The target is bacterial dihydrofolate reductase.

Target sequence: MIRYVRAQVTGKHQRQQCSSTKMSIIGIVAIDRNFAIGKGGTLPWHYPADMKFFKQTTIGNAVVMGSRTWQTLKRPLPDRMNIVLTTKQGIGVDSVVTLPDVKSVLTLAKTLTRDLFVIGGAQVYEAFLPHIDRWVVTEVPLSVEGADTFMPANFLEGFELYEVRQLDEELRAKFYERSRT

Starting minibinder sequence: MSKQLRRFLKISLKLLKSVIKFEGFDENLFSEEELEELVKESFKSFYKKYFGEEYDEDDDDENDESTSKDNPPKFFEYLVKQYKERVRRRLQ

Co-folded model of the target and the binder:
Amino acid sequence: MIRYVRAQVTGKHQRQQCSSTKMSIIGIVAIDRNFAIGKGGTLPWHYPADMKFFKQTTIGNAVVMGSRTWQTLKRPLPDRMNIVLTTKQGIGVDSVVTLPDVKSVLTLAKTLTRDLFVIGGAQVYEAFLPHIDRWVVTEVPLSVEGADTFMPANFLEGFELYEVRQLDEELRAKFYERSRT
Amino acid sequence: MSKQLRRFLKISLKLLKSVIKFEGFDENLFSEEELEELVKESFKSFYKKYFGEEYDEDDDDENDESTSKDNPPKFFEYLVKQYKERVRRRLQ
């Protein structure tokens, strides 16, 4: 009996490795020293290394954003499935998928072989918090005066840091995965 | 066929086309009519599977809102599975 149970567990682990094509839901965010992510509806900094890192990290995958974040883009992010979470009609671009709720986004993402990156803004991060498997956090060396949009102070609760990557002389990206316990 | 169902199937077709393009399937493998038929047939078989009865197309009522089950999550997953199987058969 114990050998039979071990064989089943070992076989399942091997099958899980061979079939681990399950998409992950990954929050990606850049924050200042006070967890700020925005001011006046825009990103209050410009770091080319973070923008390059964001592109390299998300390219070939799906991205989900709110309508405010969509409005800051001049065009859909290239080589990614662009999903806008909104109940409004008339986003006006055929290459963008619009969905009204988190459940619809998760359903679509499960049909893909790629990951889903949650890219903001604050309300979208909040709505996806229970579903996020990993976080990718760029820490910018600023304390933005008059910031009005923040990540929740506890958004990394239950996550463990597993990688730090130096992007340039100023910036580091930190990678978190949900704790196993 | 009710207005709500027609809209639901049209939305499902649009989402399916987005998946086809993004996943790198051949967008020209099936005609528009073939994809429309796939969506409709997939709904009929899905409905029979989950409700144990045939969907009645003749019960088309403009004001019947009681049958609206907008965006059941499992139907779209089922539809994508049906599409992938149709691709596999076509390419044999």
């Amino acid at each position: 009996m114990i050998r039979y149970v071990r064989a089943q567990v070992t076989g399942k682990h091997q099958r899980q490795q061979c079939s681990s094509t399950k998409m992950s839901i990954i929050g990606i965010v850049a924050i200042d020293r006070n967890f700020a992510i925005g001011k006046g509806g825009t990103l209050p900094w410009h770091y080319p290394a973070d923008m390059k890192f964001f592109k390299q990290t998300t390219i070939g995958n799906a991205v989900v954003m709110g309508s405010r974040t969509w409005q800051t883009l001049k065009r859909p992010l290239p080589d990614r499935m662009n999903i806008v979470l909104t109940t409004k009609q008339g986003i006006g671009v055929d290459s963008v998928v619009t969905l009204p709720d988190v459940k619809s986004v998760l359903t679509l993402a499960k049909t893909l072989t790629r990951d889903l990156f949650v890219i903001g803004g604050a309300q979208v991060y909040e709505a996806f918090l229970p579903h996020i498997d990993r976080w990718v956090v760029t820490e910018v060396p600023l304390s933005v005066e008059g910031a009005d949009t923040f990540m929740p102070a506890n958004f990394l609760e239950g996550f463990e840091l597993y990688e730090v990557r130096q992007l340039d002389e100023e910036l580091r990206a930190k990678f978190y995965e949900r704790s196993r316990t | 066929m009710s207005k709500q169902l027609r809209r639901f199937l049209k939305i499902s077709l649009k989402l399916l086309k987005s998946v086809i393009k993004f996943e790198g399937f051949d967008e020209n493998l099936f005609s528009e009519e073939e994809l429309e038929e796939l969506v409709k047939e997939s709904f009929k078989s899905f409905y029979k599977k989950y409700f144990g009865e045939e969907y009645d197309e003749d019960d088309d009522d403009e004001n019947d809102e009681s049958t609206s089950k907008d965006n059941p999550p499992k139907f779209f997953e089922y539809l994508v599975k049906q599409y992938k199987e149709r691709v596999r058969r076509r390419l044999q």

All structures and binding changes described here come from a computational model judging predicted interfaces, not from measurement.

The first trial swaps binder Glu23 to Leu, in helix 1. The glutamate rests against target Leu112 and Thr113 and hydrogen bonds to the threonine's backbone and side chain. By the model's reckoning, the variant is a far weaker binder than the starting design, which remains the baseline. No reliable bound arrangement emerges, probably because leucine cannot supply those hydrogen bonds.

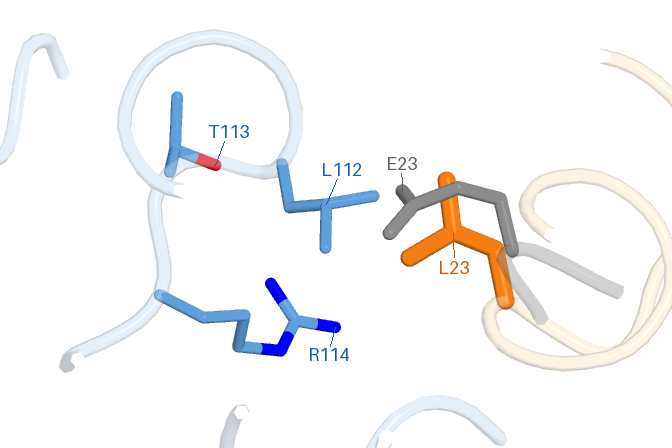
Binder Glu23 to Leu, with the old side chain in gray, the new one in orange, and target Leu112, Thr113 and Arg114 in blue. Only one of the repeated predictions is pictured each time, with dashes for its possible hydrogen bonds; the discussion ignores those that don't recur across predictions.

In binder helix 3, Val80 to His replaces a side chain that sits against target Thr111. This variant is predicted to bind far less tightly than the baseline. Its placement becomes uncertain, suggesting that a polar ring does not fit where the small valine meets the target helix.

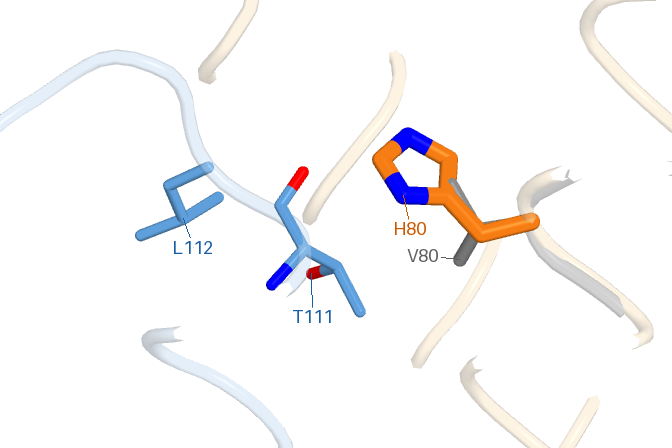
Binder Val80 to His, laid onto the earlier pose, beside target Thr111 and Leu112.

Pro73 to Glu changes a binder loop residue touching target Lys103 and Thr107. Versus the baseline, the variant is predicted to be about an equally good binder, and the proline stays. The pose shifts and the glutamate keeps only the Thr107 contact, so the proline ring appears dispensable.

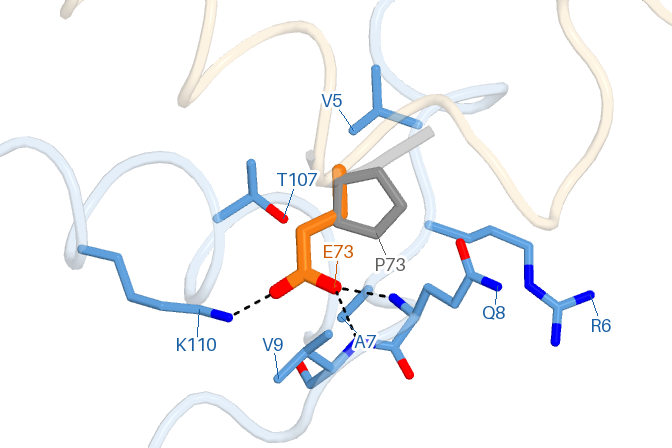
Binder Pro73 to Glu, with the old binder laid onto the new pose, near target Val5 through Val9, Thr107 and Lys110.

Phe25 to Tyr adds a hydroxyl to a binder loop residue with no lasting target contact. Bearing this swap, the binder is expected to bind more strongly, and it becomes the baseline. The tyrosine makes no lasting contact either. The pose shifts, but direct contacts do not explain the gain.

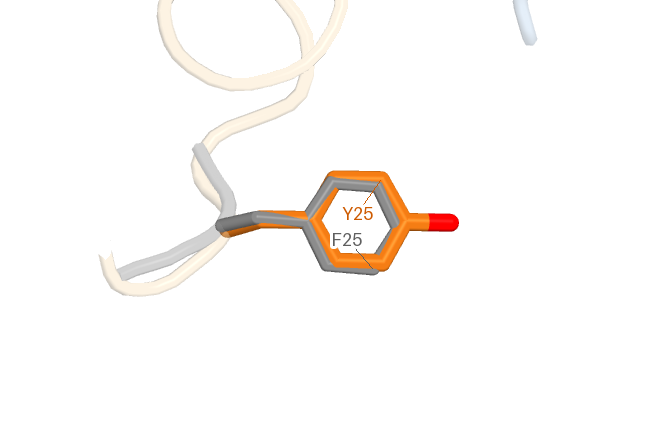
Binder Phe25 to Tyr, with no target residue close enough to be drawn.

Phe76 to Met, in binder helix 3, replaces a ring lying against target Leu108 and Thr111. Against the baseline, computed binding is far weaker. The model cannot settle on a complex. Methionine is also hydrophobic, so the likely requirement is the broad, rigid shape of the ring.

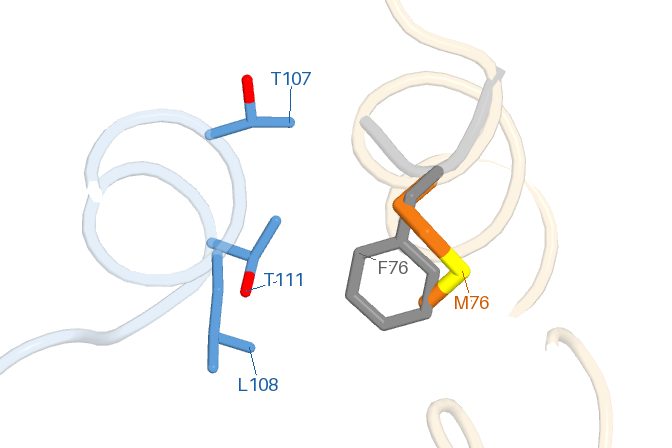
Binder Phe76 to Met, laid onto the earlier pose, beside target Thr107, Leu108 and Thr111.

Leu15 to Arg alters a binder helix 1 residue that only grazes target Val97 and Leu108. When the swap is applied, predicted binding weakens sharply. No dependable pose remains, plausibly because a long, charged side chain is costly to bury beside these nonpolar residues.

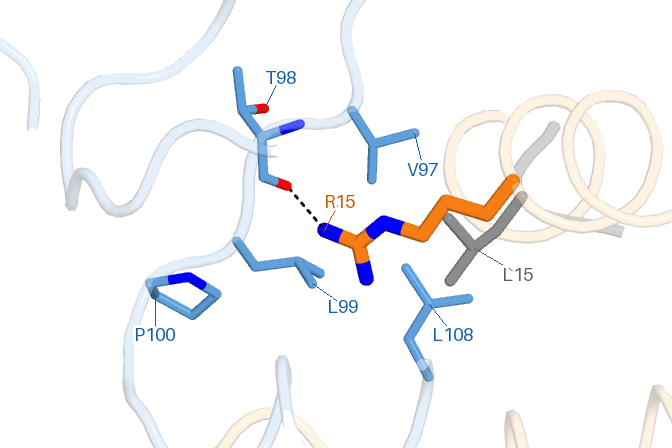
Binder Leu15 to Arg, near target Val97, Leu99 and Leu108.

The next trial swaps Glu77 to Tyr in binder helix 3, where the glutamate leans on target Thr107. The model rates the variant a much weaker binder than the baseline. The tyrosine merely brushes target Thr107, Lys110 and Thr111. The ring seems to seat poorly, and a favorable negative charge near that lysine may be lost too.

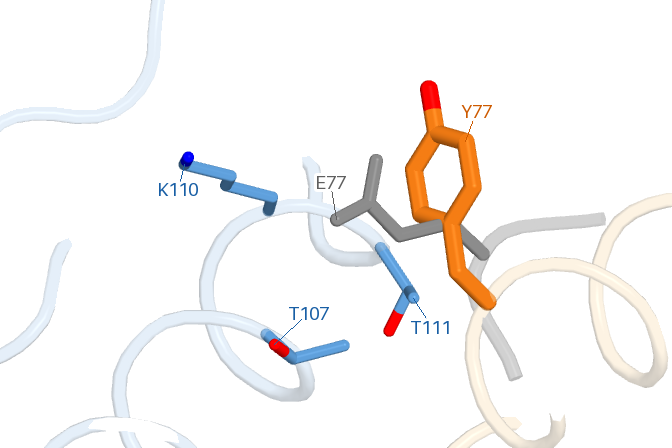
Binder Glu77 to Tyr, beside target Thr107, Lys110 and Thr111.

Leu15 to Phe returns to the binder leucine that lightly touches target Val97 and Leu108. This variant is modelled as binding far less tightly than the baseline. It cannot be placed with any certainty. Since both arginine and a nonpolar ring fare badly, size and shape probably matter here beyond polarity alone.

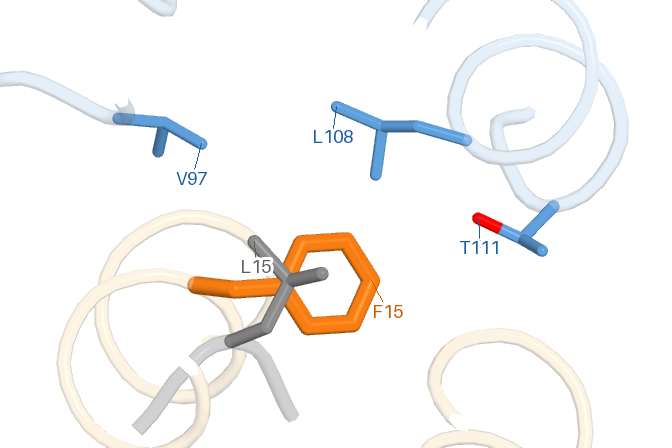
Binder Leu15 to Phe, near target Val97, Leu108 and Thr111.

Glu77 to Gln makes the binder side chain on target Thr107 neutral while keeping its size. Versus the baseline, the variant is expected to be the weaker binder. Glutamine contacts both Thr107 and Lys110 of the target, so packing survives. Together with the larger loss for tyrosine, this suggests that the negative charge helps and that bulk carries a further cost.

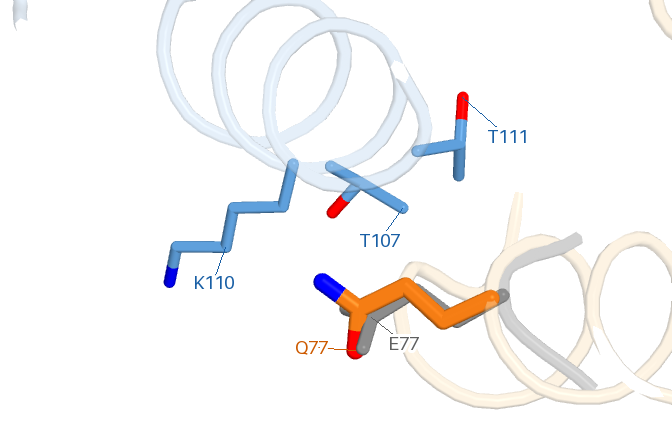
Binder Glu77 to Gln, beside target Thr107, Lys110 and Thr111.

Pro73 to Leu changes the binder loop proline, which in this baseline touches only target Lys103. With leucine, the binder is predicted to bind less strongly. The new side chain reaches target Lys103, Ser104 and Thr107, but these are polar partners, and covering them with a hydrocarbon may cost more than it returns.

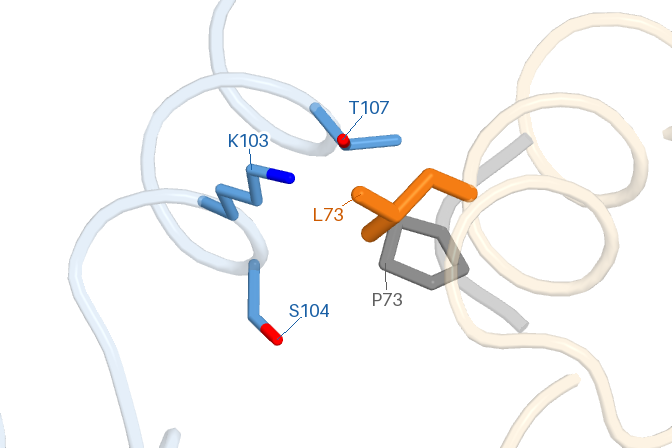
Binder Pro73 to Leu, beside target Lys103, Ser104 and Thr107.

Pro73 to Tyr puts an aromatic ring at the same binder position, again replacing the proline on target Lys103. Computed binding comes out weaker than the baseline's. The tyrosine lies against target Thr107 instead. Glutamate is tolerated here, albeit on the earlier baseline, so this polar patch may disfavor bulky, largely nonpolar side chains in particular.

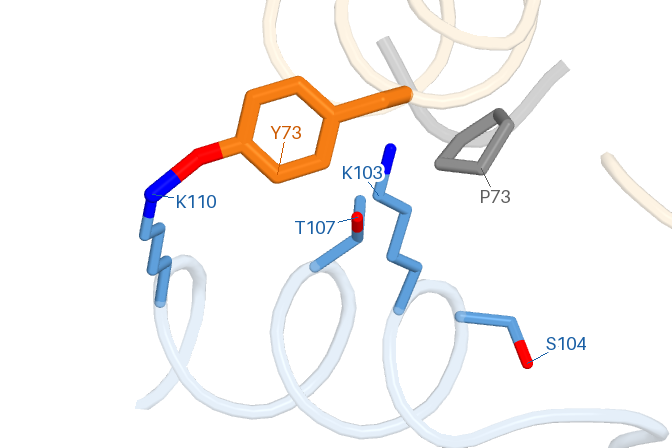
Binder Pro73 to Tyr, near target Lys103, Ser104, Thr107 and Lys110.

Lys74 to Asn changes the neighboring binder loop residue, which has no consistent contact with the target. With this swap applied, binding is expected to strengthen, and Asn74 joins Tyr25 in the baseline. The pose shifts, the asparagine settles against target Thr107, and binder Pro73 leaves target Lys103. A shorter polar side chain may fit better, and removing a positive charge near the target's lysines may also help.

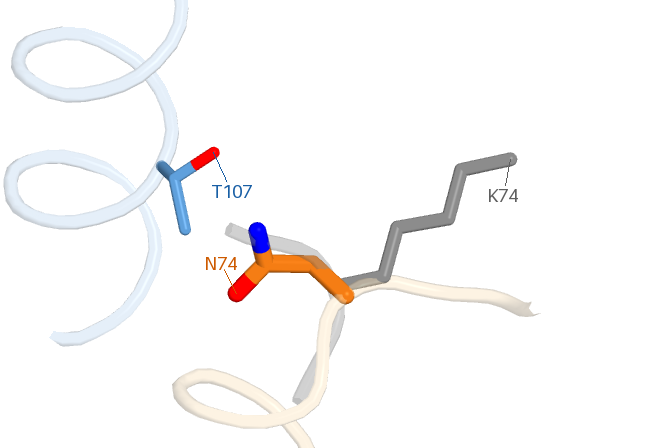
Binder Lys74 to Asn, beside target Thr107.

Glu23 to Leu is now tried on this baseline, where the binder glutamate still touches target Leu112 and hydrogen bonds to Thr113. By the model's estimate, the variant is a far weaker binder. Again there is no trustworthy pose, which suggests that the swaps carried so far cannot make up for those hydrogen bonds.

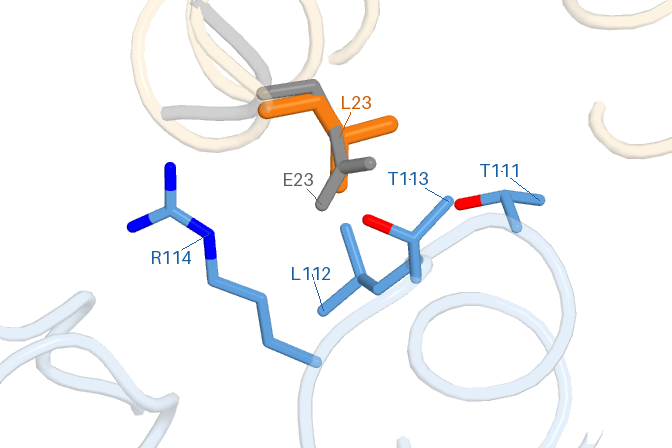
Binder Glu23 to Leu, laid onto the earlier pose, near target Thr111 through Arg114.

Val19 to Ile adds a carbon to a binder helix 1 residue nestled against target Leu112. The variant is predicted to hold the target far less tightly than the baseline. Isoleucine reaches target Leu108 as well as Leu112, and the pose shifts. The added contact does not explain the loss, though the extra bulk may push the helix out of a close fit.

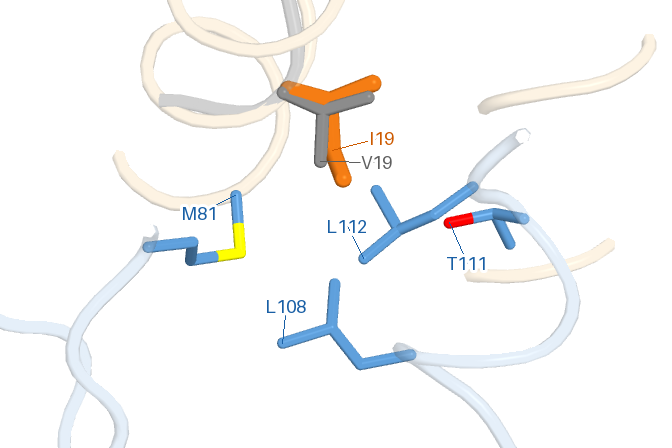
Binder Val19 to Ile, with the old binder laid onto the new pose, near target Met81, Leu108, Thr111 and Leu112.

Asn74 to His revisits the binder loop residue now resting on target Thr107. Compared with the baseline, the variant is modelled as a roughly equal binder, and the asparagine is kept. Histidine holds the same contact in a shifted pose. Both residues are polar, shorter than lysine and mostly uncharged, which may be what this position needs.

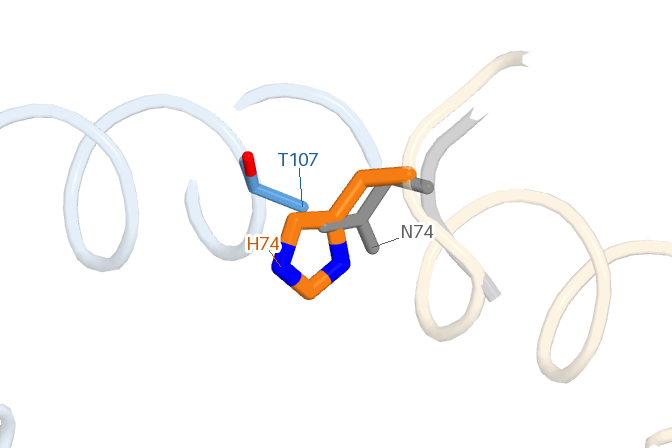
Binder Asn74 to His, beside target Thr107.

Phe22 to Asp replaces a binder helix 1 ring set among target Gly60, Asn61, Arg80, Met81, Leu112 and Arg114, with a hydrogen bond from the binder backbone to that last arginine. Carrying aspartate, the binder is predicted to bind far less strongly. No convincing complex forms in the model. The nearby arginines might attract a carboxylate, but apparently not enough to replace the ring's packing.

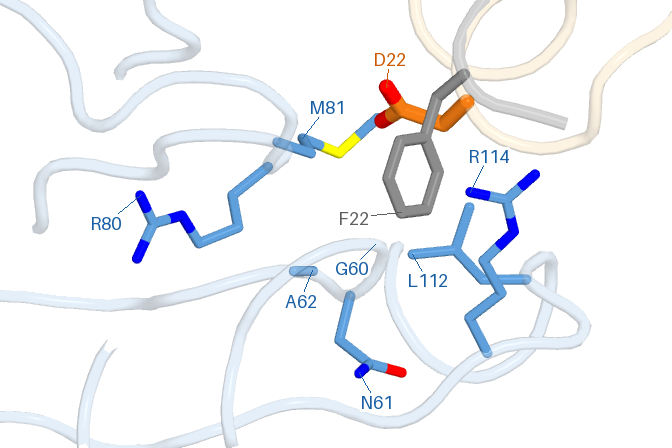
Binder Phe22 to Asp, laid onto the earlier pose, among target Gly60, Asn61, Arg80, Met81, Leu112 and Arg114.

Glu23 to Lys reverses the charge of the binder residue that meets target Leu112 and hydrogen bonds to Thr113. Relative to the baseline, predicted binding is far weaker. As with leucine, the pose is unresolved. Neither replacement side chain accepts hydrogen bonds, so the target loop probably needs an acceptor here, and polarity alone seems insufficient.

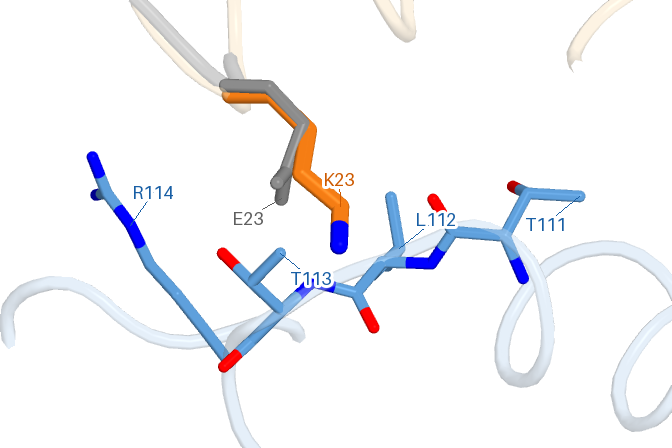
Binder Glu23 to Lys, laid onto the earlier pose, near target Thr111 through Arg114.

Ser18 to His enlarges a binder helix 1 residue that just skims target Met81 and Val97. When this swap is made, modelled binding strengthens, and the variant becomes the baseline. The histidine hydrogen bonds to the backbone of target Asp94 and lies against Ser95 and Val97. The pose also shifts, bringing binder Phe8 onto target Val5, Gln8 and Val9. The gain plausibly comes from spanning a gap that serine cannot, helped by this added packing.

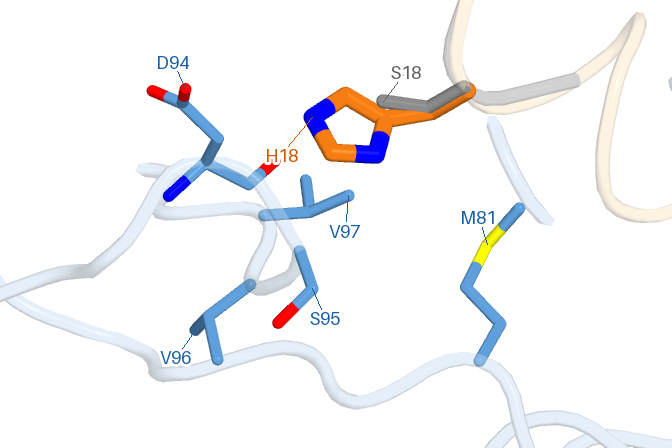
Binder Ser18 to His, with the old binder laid onto the new pose, near target Met81 and Asp94 through Val97.

The best design of the series carries Ser18 to His, Phe25 to Tyr and Lys74 to Asn. It is predicted to bind far better than the start, with a confidently modelled interface.

Final sequence: MSKQLRRFLKISLKLLKHVIKFEGYDENLFSEEELEELVKESFKSFYKKYFGEEYDEDDDDENDESTSKDNPPNFFEYLVKQYKERVRRRLQ

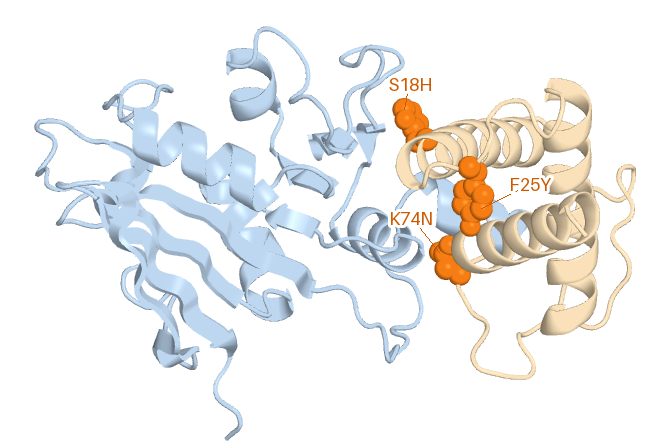
The whole final complex, with the target in pale blue, the binder in pale orange and the side chains that differ from the start as orange spheres.

The predictions favor a binder that fits closely around target Met81, Val97, Leu108, Thr111 and Leu112. That means aromatic rings at binder Phe22 and Phe76, and aliphatic side chains no larger than the present ones at Leu15, Val19 and Val80. Beside this core, they favor hydrogen bonds to target loops, from an acceptor at binder Glu23 to Thr113 and from a polar ring at binder His18 to the Asp94 backbone. Near target Thr107, they prefer an acid at binder position 77, asparagine or histidine at 74, and proline or glutamate at 73. Tyrosine is preferred over phenylalanine at binder position 25, for no evident reason.

In the final model, binder residues including Gln4, Phe8, Phe43, Tyr47, Asp64 and Phe75 also engage the target's N-terminal stretch from Met1 to Val9, though no trial tests what those positions need.

On the binder, the predictions argue against added bulk at 15, 19 or 80, losing the rings at 22 or 76, removing the acids at 23 or 77, large nonpolar side chains at 73, and lysine at 74. Touching more of the target does not by itself improve predicted binding, as leucine at 73 and isoleucine at 19 show.